# Fitting an antibody Fv to a helical face of a TipAS domain

The binder covers a mostly helical surface of the TipAS antibiotic-recognition domain-containing protein from Prevotella sp. P3-122, where aromatic and aliphatic side chains lie among charged and polar ones. Every structure and binding outcome described here comes from computational prediction, not measurement.

Target sequence: MEKEIATFFRNFALRTMLAEHADPNNPKDVKQAMLNHYEDIYPAFSQTDIFKRCYNKHEHERMVAAYKENFTLLLNGRIPQ

Starting antibody Fv: VH: EVQLQQSGAELVRPGASVKLSCTGSGFKGKYNVSHWVKQRPEQGLEWIGRILISKGLSKYDPKFQGKATMTADTSSNTAYLQLSSLTSEDTAVYYCARENYFGMDYWGQGTTLTVSS VL: DIVMTQSQKFMSTSVGDRVSVTCKASQNVLQMLAWYQQKPGQSPKALIYSATQRASGVPDRFTGSGSGTDFTLTISNVQSEDLAEYFCQQELSYVETFGAGTKLELK

This is the structural model for those sequences.
Amino acid sequence: MEKEIATFFRNFALRTMLAEHADPNNPKDVKQAMLNHYEDIYPAFSQTDIFKRCYNKHEHERMVAAYKENFTLLLNGRIPQ
Amino acid sequence: EVQLQQSGAELVRPGASVKLSCTGSGFKGKYNVSHWVKQRPEQGLEWIGRILISKGLSKYDPKFQGKATMTADTSSNTAYLQLSSLTSEDTAVYYCARENYFGMDYWGQGTTLTVSS
Amino acid sequence: DIVMTQSQKFMSTSVGDRVSVTCKASQNVLQMLAWYQQKPGQSPKALIYSATQRASGVPDRFTGSGSGTDFTLTISNVQSEDLAEYFCQQELSYVETFGAGTKLELK
Repeated sequence: MEKEIATFFRNFALRTMLAEHADPNNPKDVKQAMLNHYEDIYPAFSQTDIFKRCYNKHEHERMVAAYKENFTLLLNGRIPQ
Repeated sequence: EVQLQQSGAELVRPGASVKLSCTGSGFKGKYNVSHWVKQRPEQGLEWIGRILISKGLSKYDPKFQGKATMTADTSSNTAYLQLSSLTSEDTAVYYCARENYFGMDYWGQGTTLTVSS
Repeated sequence: DIVMTQSQKFMSTSVGDRVSVTCKASQNVLQMLAWYQQKPGQSPKALIYSATQRASGVPDRFTGSGSGTDFTLTISNVQSEDLAEYFCQQELSYVETFGAGTKLELK
């Protein structure tokens, strides 16, 4: 579950960097690009099989914790691995 | 309901230019990045490029550099594809598609361009 | 550019069969690969994102697998409405590329 969520955030970030013509290896570029796109993360995540499997289930709290961890990494300019 | 509405079919002469449009409506989330894809009769899909609508930032496949120009109008939620110096090789269906950060989740209906000598 | 190779242009199958469409990337694309379905006279439709994630409304008989350079779309229990052309697309590089397509036909 945690790996799947990290992969979601990584792919979201990499596609954002492509669209913004930004360098994914530069934390300042990542932060700057995310300013324009971070509000799209939850709508995209809510459509995933991960969300559908875990929402309102036993694993719900683990899902939310992993989501918040990765979201915080992105806003601090770090793309999850 | 989510839709990408493309402009109507075009019949043009060689050497002319044409500007195709794609307007988004009814989206959850934004129509913020658009792709353009070419498909000649009975051929595969060719990626032309993408444009970040909010900033007008575009990237093209080198094969279309100089042929295609993508622009956008954020206020009308519309992406444009201009094709110049038209030849018979430009006869195709042209699709726009919305980026969902993982691929192209909604596609327009396609605009048929016919370049007739 | 990253070249996407779909080695089979045509595949023949029967209703109820299991078929696998392959796609090979010329370099590592991680899991950044999508599959699209196109029926005659229609726009392409997304099937799979990120190599393995089904798009909304796609039946579970469609399964994506692979990572790196070798990817597979598997259709279990083929239905007549699955007769279409299937394209892979890599999504990692600055210039995105499609495979040439694989047409699925009934015997």

Numbering runs sequentially along each chain, without an antibody scheme. At the start, heavy-chain CDR-H3 lies against target F8, F12, H37 and D40, CDR-H2 covers target E20 and H21, and the light chain meets target N11, L14, R15 and L18. Each candidate mutates the running best, initially this design.

## 1. Heavy-chain Y101->M + light-chain Q53->R

Predicted binding is much weaker. Heavy-chain Y101, in CDR-H3, rests against target F12 and hydrogen-bonds to H37 and D40, while light-chain Q53 only grazes target D49. The candidate has no reliable placement. Methionine lacks tyrosine's ring and hydroxyl, a plausible cause, although the arginine may contribute.

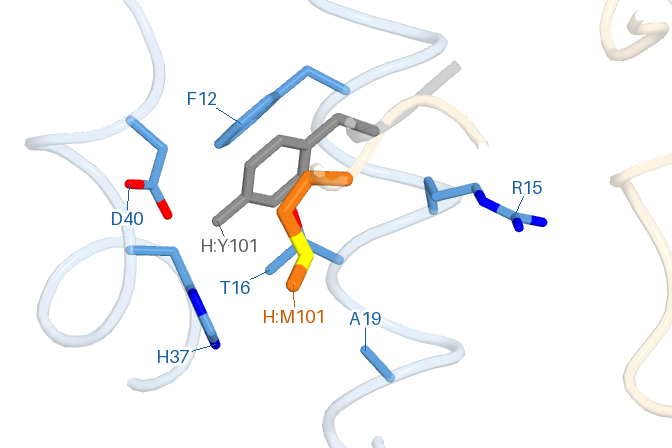
Heavy-chain Y101->M near target F12, H37 and D40, with the old side chain gray, the new one orange and target residues blue. These views use one predicted model apiece and draw its polar contacts as dashes; the discussion ignores those that don't recur across predictions.

## 2. Heavy-chain N32->R + E99->R

The calculation strongly disfavors this pair. Heavy-chain E99, in CDR-H3, forms a salt bridge with target R15, and heavy-chain N32, in CDR-H1, brushes target H37. No dependable complex emerges afterward. Reversing the charge at position 99 would bring two arginines together, probably turning attraction into repulsion, but neither mutation is tested alone.

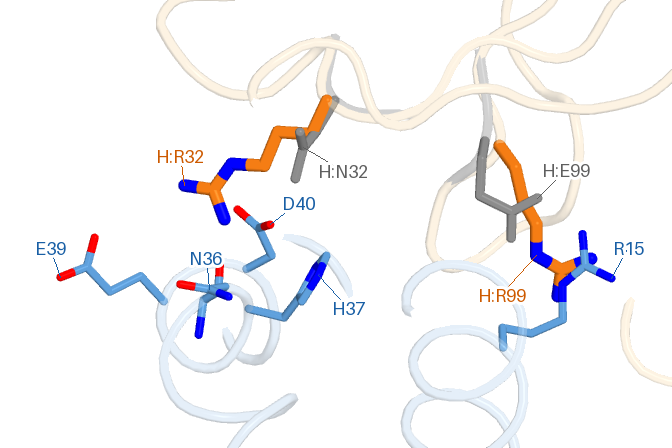
Heavy-chain N32->R + E99->R, overlaid on the earlier pose, near target R15 and H37.

## 3. Heavy-chain R50->W

This candidate is predicted to bind far more weakly. Heavy-chain R50, in CDR-H2, has only marginal contact with target L18 and A19, yet tryptophan leaves the binding geometry uncertain. A broad, rigid ring may not fit where a flexible, charged chain does.

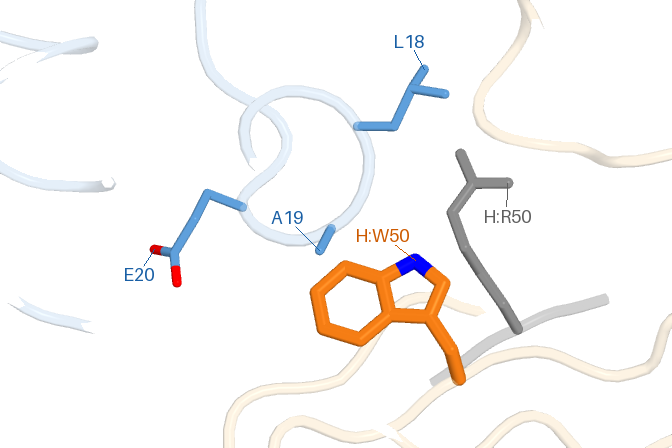
Heavy-chain R50->W beside target L18, A19 and E20.

## 4. Heavy-chain F102->Y

Predicted binding is weaker. This CDR-H3 phenylalanine nestles against target F8, N11 and F12. Tyrosine keeps F8 but trades the others for target T48 and a hydrogen bond to the A44 backbone. Elsewhere, heavy-chain E99 gains packing against target R15, and heavy-chain K55 loses its packing against target E20. The new hydrogen bond apparently fails to repay the loss of the hydrophobic fit at F12.

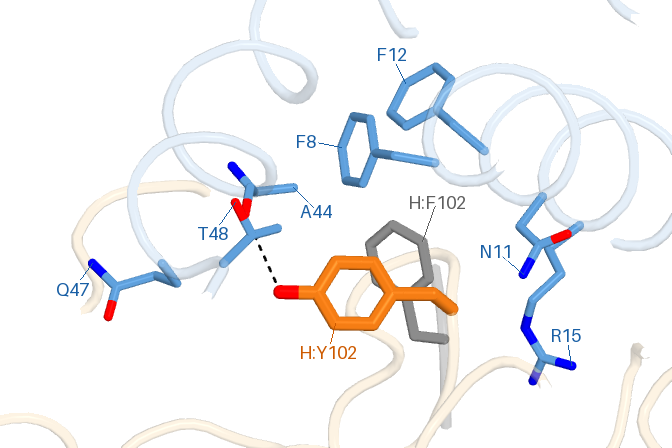
Heavy-chain F102->Y among target F8, F12, A44 and T48.

## 5. Heavy-chain K55->T + light-chain E96->T

The pair is predicted to bind much more weakly. Both original residues form salt bridges: heavy-chain K55 with target E20, and light-chain E96 with target R15. Short, neutral threonine can replace neither, which may explain why no convincing pose appears. The separate costs remain unknown.

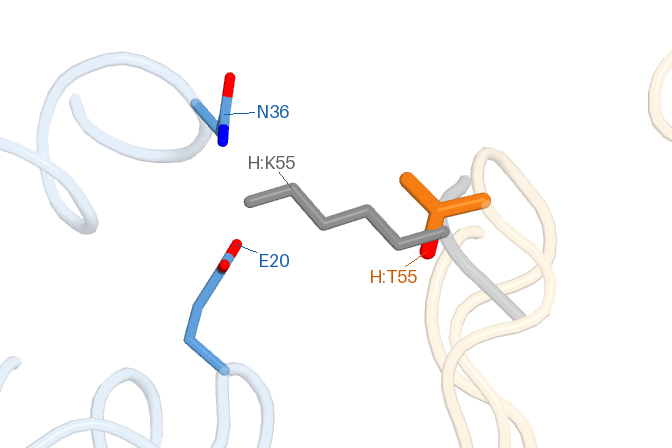
Heavy-chain K55->T, overlaid on the earlier pose, near target E20 and N36.

## 6. Light-chain Y94->Q

The calculation favors this mutation, and the candidate becomes the running best. In CDR-L3, tyrosine and glutamine both lie against target L18. Glutamine's methylene groups may supply that contact with less bulk, but the contacts themselves do not explain the gain.

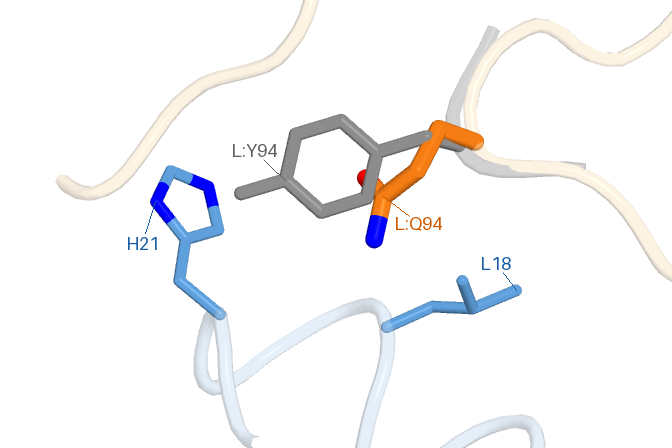
Light-chain Y94->Q beside target L18 and H21.

## 7. Heavy-chain Y101->H + light-chain E91->G

Predicted binding is stronger, and both mutations carry forward. Histidine preserves tyrosine's packing against target F12, H37 and D40 and its hydrogen bond to D40, while bonding to T16 in place of H37. Light-chain G91 gives up packing against target R15 but keeps the backbone hydrogen bond, which needs no side chain. Heavy-chain V33 also gains contact with target A19. Smaller residues may let the loops settle better, though neither mutation can be credited alone.

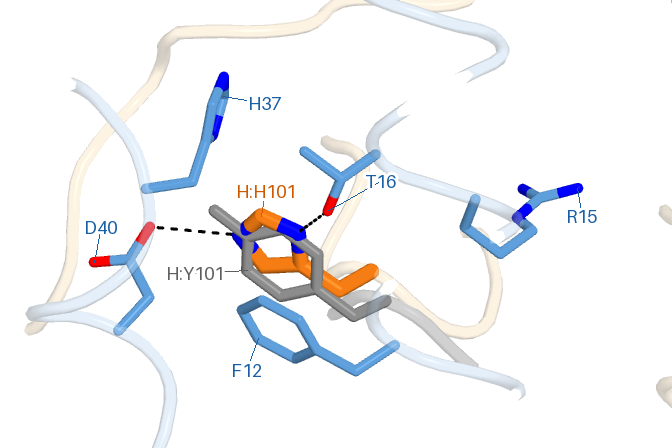
Heavy-chain Y101->H among target F12, T16, H37 and D40.

## 8. Heavy-chain S58->R + light-chain L30->D

Predicted binding is about the same, so the running best stands. Heavy-chain position 58 keeps its backbone hydrogen bond to target H21. In CDR-L1, leucine skims target R10 and L14, whereas aspartate forms a salt bridge with R10. Light-chain Q31 loses its hydrogen bond to that arginine, so one interaction may simply replace another.

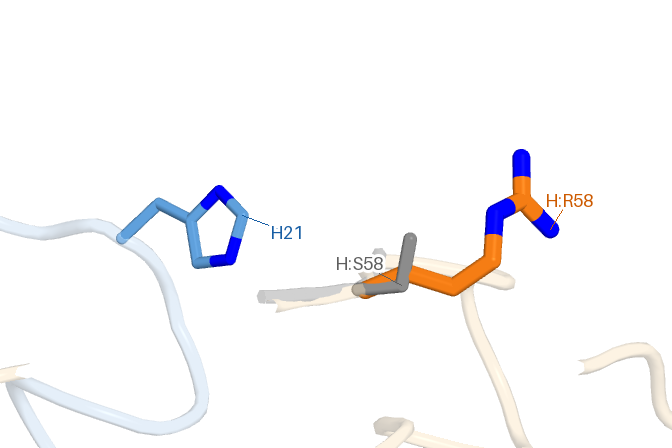
Heavy-chain S58->R beside target H21.

## 9. Heavy-chain G103->F + light-chain S50->N

This combination is heavily disfavored by the calculation. Beforehand, heavy-chain G103 just reaches target R15, and light-chain S50 hydrogen-bonds to target N11. Afterward the antibody docks differently, with asparagine against target K68 and phenylalanine grazing Y38. Added bulk at either position may obstruct the original fit.

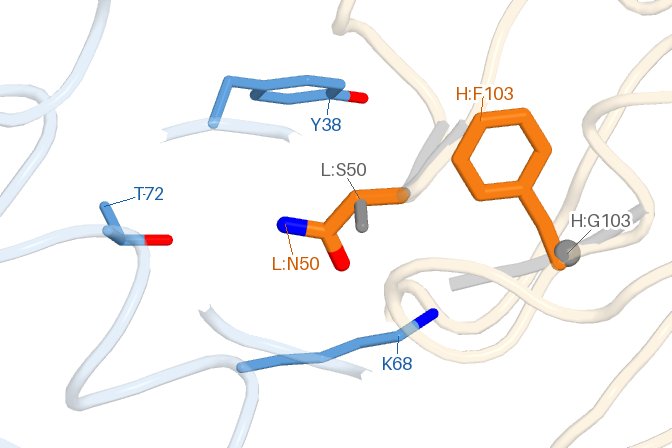
Heavy-chain G103->F + light-chain S50->N near target Y38, K68 and T72, with the old binder overlaid on the new pose.

## 10. Heavy-chain H101->N + light-chain M32->Y

Binding is predicted to be far weaker. The histidine ring packs and hydrogen-bonds around target F12, T16 and D40, while the CDR-L1 methionine lies along target N11 and R15. Asparagine may offer too little surface, or tyrosine too much bulk. Without a trustworthy pose, both remain guesses.

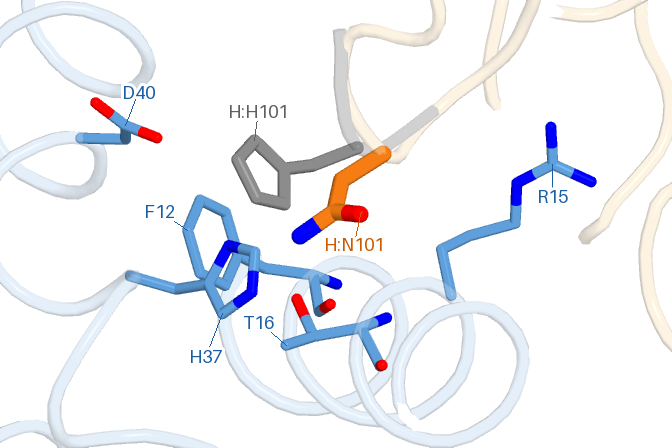
Heavy-chain H101->N, overlaid on the earlier pose, near target F12, T16, H37 and D40.

## 11. Heavy-chain S58->A + light-chain Q94->R

The calculation shows no clear preference, and neither mutation is kept. Alanine retains only a glancing contact with target H21, without the backbone hydrogen bond. Arginine rests against target L18 as glutamine does, suggesting that the nonpolar stem of either side chain serves here.

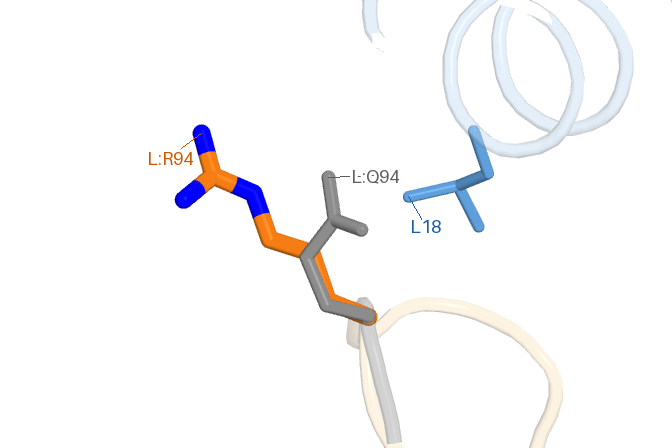
Light-chain Q94->R beside target L18.

## 12. Heavy-chain S58->T

Predicted binding is essentially unchanged, and serine stays. Both residues hydrogen-bond to target H21 through the CDR-H2 backbone. Together with the arginine and alanine candidates, this suggests that side-chain identity matters little here.

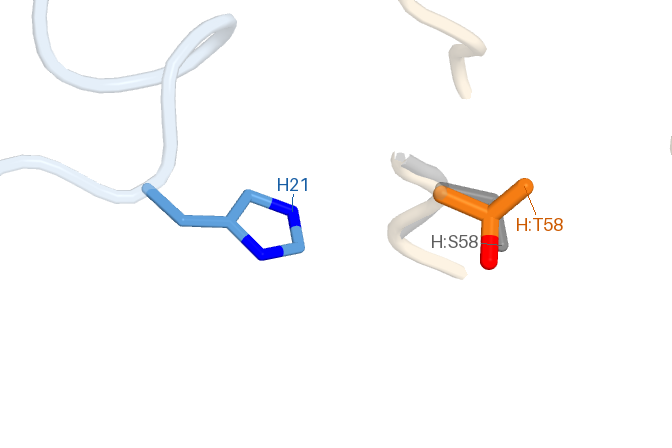
Heavy-chain S58->T beside target H21.

## 13. Heavy-chain G103->S + light-chain G91->S

This candidate is predicted to bind much more weakly. Both glycines border target R15, the light-chain one through a backbone hydrogen bond. With serines, the complex cannot be modelled reliably. Crowding or altered loop geometry may be responsible. Since the starting design accommodates glutamate at light-chain 91, heavy-chain 103 is the likelier suspect, though it is not isolated.

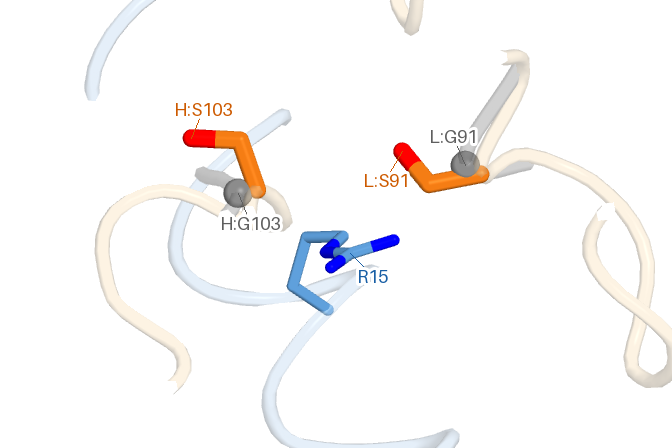
Heavy-chain G103->S + light-chain G91->S, overlaid on the earlier pose, around target R15.

## 14. Heavy-chain V33->T + R50->Y

The calculation disfavors these mutations by a wide margin. In the running best, heavy-chain V33 sits against target A19 and heavy-chain R50 against target L18. The candidate finds no dependable pose. Threonine puts a hydroxyl at a nonpolar contact, and tyrosine echoes the earlier tryptophan, suggesting that position 50 tolerates aromatic rings poorly.

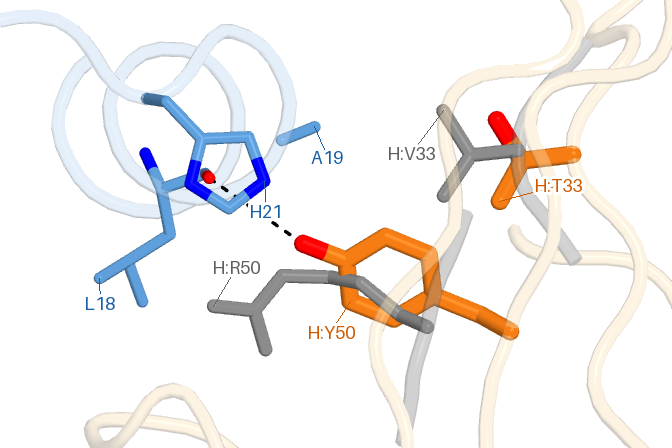
Heavy-chain V33->T + R50->Y near target L18, A19 and H21.

## 15. Light-chain L92->Y

Predicted binding holds level, leaving the running best in place. This CDR-L3 leucine lightly touches target L14 and L18, and tyrosine only brushes L18. Neither seems to bury enough surface to matter much.

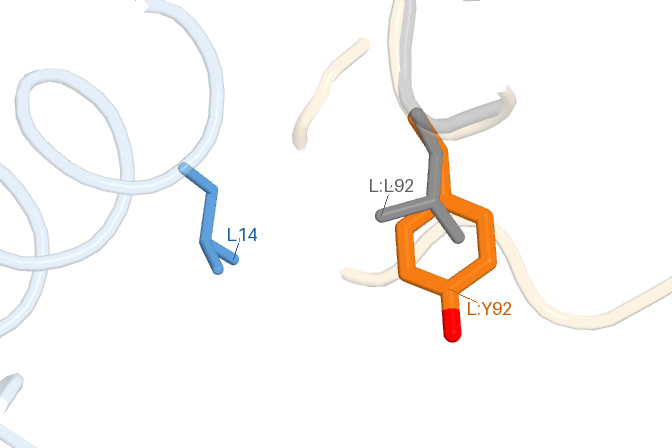
Light-chain L92->Y near target L14.

## 16. Light-chain Q53->F

The candidate is predicted to bind about as tightly and is not adopted. Glutamine, in CDR-L2, hardly reaches target T48 and D49, whereas phenylalanine lies against E4, F8 and I50. Meanwhile, light-chain Q31 loses its hydrogen bond to target R10, which may offset the added packing.

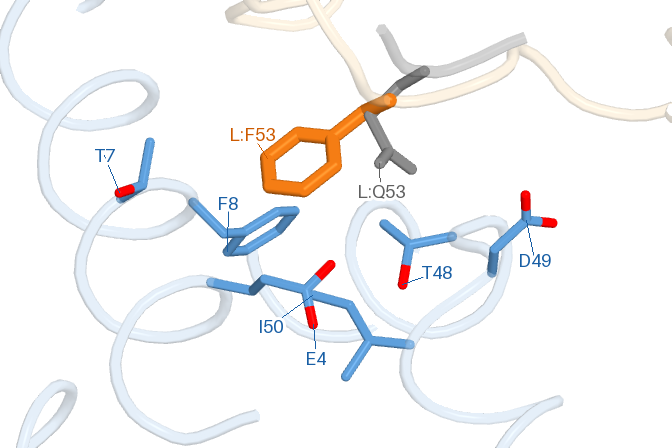
Light-chain Q53->F among target E4, F8, D49 and I50.

## 17. Heavy-chain K28->T + F102->L + light-chain Q31->E + L92->Y

This candidate is predicted to bind more tightly and becomes the running best. Heavy-chain L102 keeps the hydrophobic contacts with target F8 and F12, exchanging N11 for A44. Light-chain E31 turns a hydrogen bond with target R10 into a salt bridge and also meets T7. Heavy-chain position 28 has no consistent contact before or after, and light-chain Y92, neutral when tested alone, grazes target L18.

Elsewhere, heavy-chain K30 gains a salt bridge with target E39, while heavy-chain R50 and H101 add packing against target A19 and T16, respectively. The leucine and glutamate are plausible contributors, but the gain belongs to the combination.

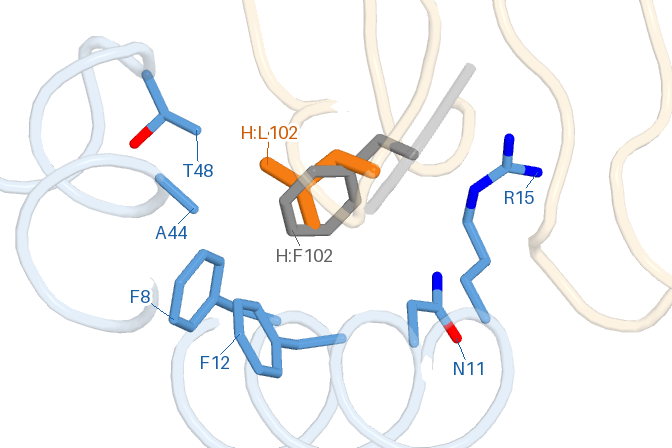
Heavy-chain F102->L among target F8, N11, F12 and A44.

## The resulting design

Candidate 17 is the overall best, with much stronger predicted binding than the start. It carries heavy-chain K28->T + Y101->H + F102->L and light-chain Q31->E + E91->G + L92->Y + Y94->Q.

Final sequence: VH: EVQLQQSGAELVRPGASVKLSCTGSGFTGKYNVSHWVKQRPEQGLEWIGRILISKGLSKYDPKFQGKATMTADTSSNTAYLQLSSLTSEDTAVYYCARENHLGMDYWGQGTTLTVSS VL: DIVMTQSQKFMSTSVGDRVSVTCKASQNVLEMLAWYQQKPGQSPKALIYSATQRASGVPDRFTGSGSGTDFTLTISNVQSEDLAEYFCQQGYSQVETFGAGTKLELK

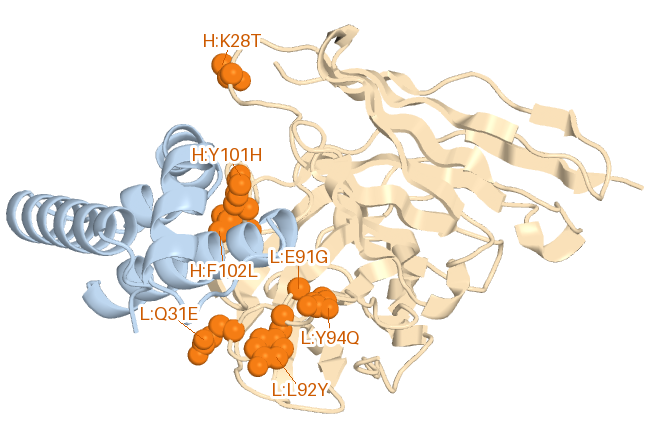
The final complex, with the target pale blue, the binder pale orange and side chains that differ from the start as orange spheres.

## What this target wants

The predictions favor a CDR-H3 that combines packing with hydrogen bonding. Heavy-chain 101 suits a polar ring, histidine in the best design, reaching target F12, T16, H37 and D40. Heavy-chain 102 suits a nonpolar side chain, leucine or phenylalanine, against target F8 and F12.

Favored designs also match the target's charges: heavy-chain E99 and light-chain E96 face target R15, heavy-chain K55 and K30 face target E20 and E39, and light-chain E31 faces target R10. Around these, heavy-chain V33 and R50 and a flexible light-chain residue 94 cover target L18 and A19, heavy-chain L52 and L57 lie against target E20, and light-chain M32 and S50 meet target N11. In the final model, light-chain CDR-L2 extends the interface to target E4, Q47, D49 and I50.

The calculations argue against aromatic rings at heavy-chain 50 and tyrosine at heavy-chain 102. With less certainty, because the mutations come in pairs, they also discourage removing the salt bridges to target R15 and E20, dropping the ring at heavy-chain 101, or enlarging heavy-chain G103. Heavy-chain 58 and light-chain 53 and 92 appear more tolerant of change.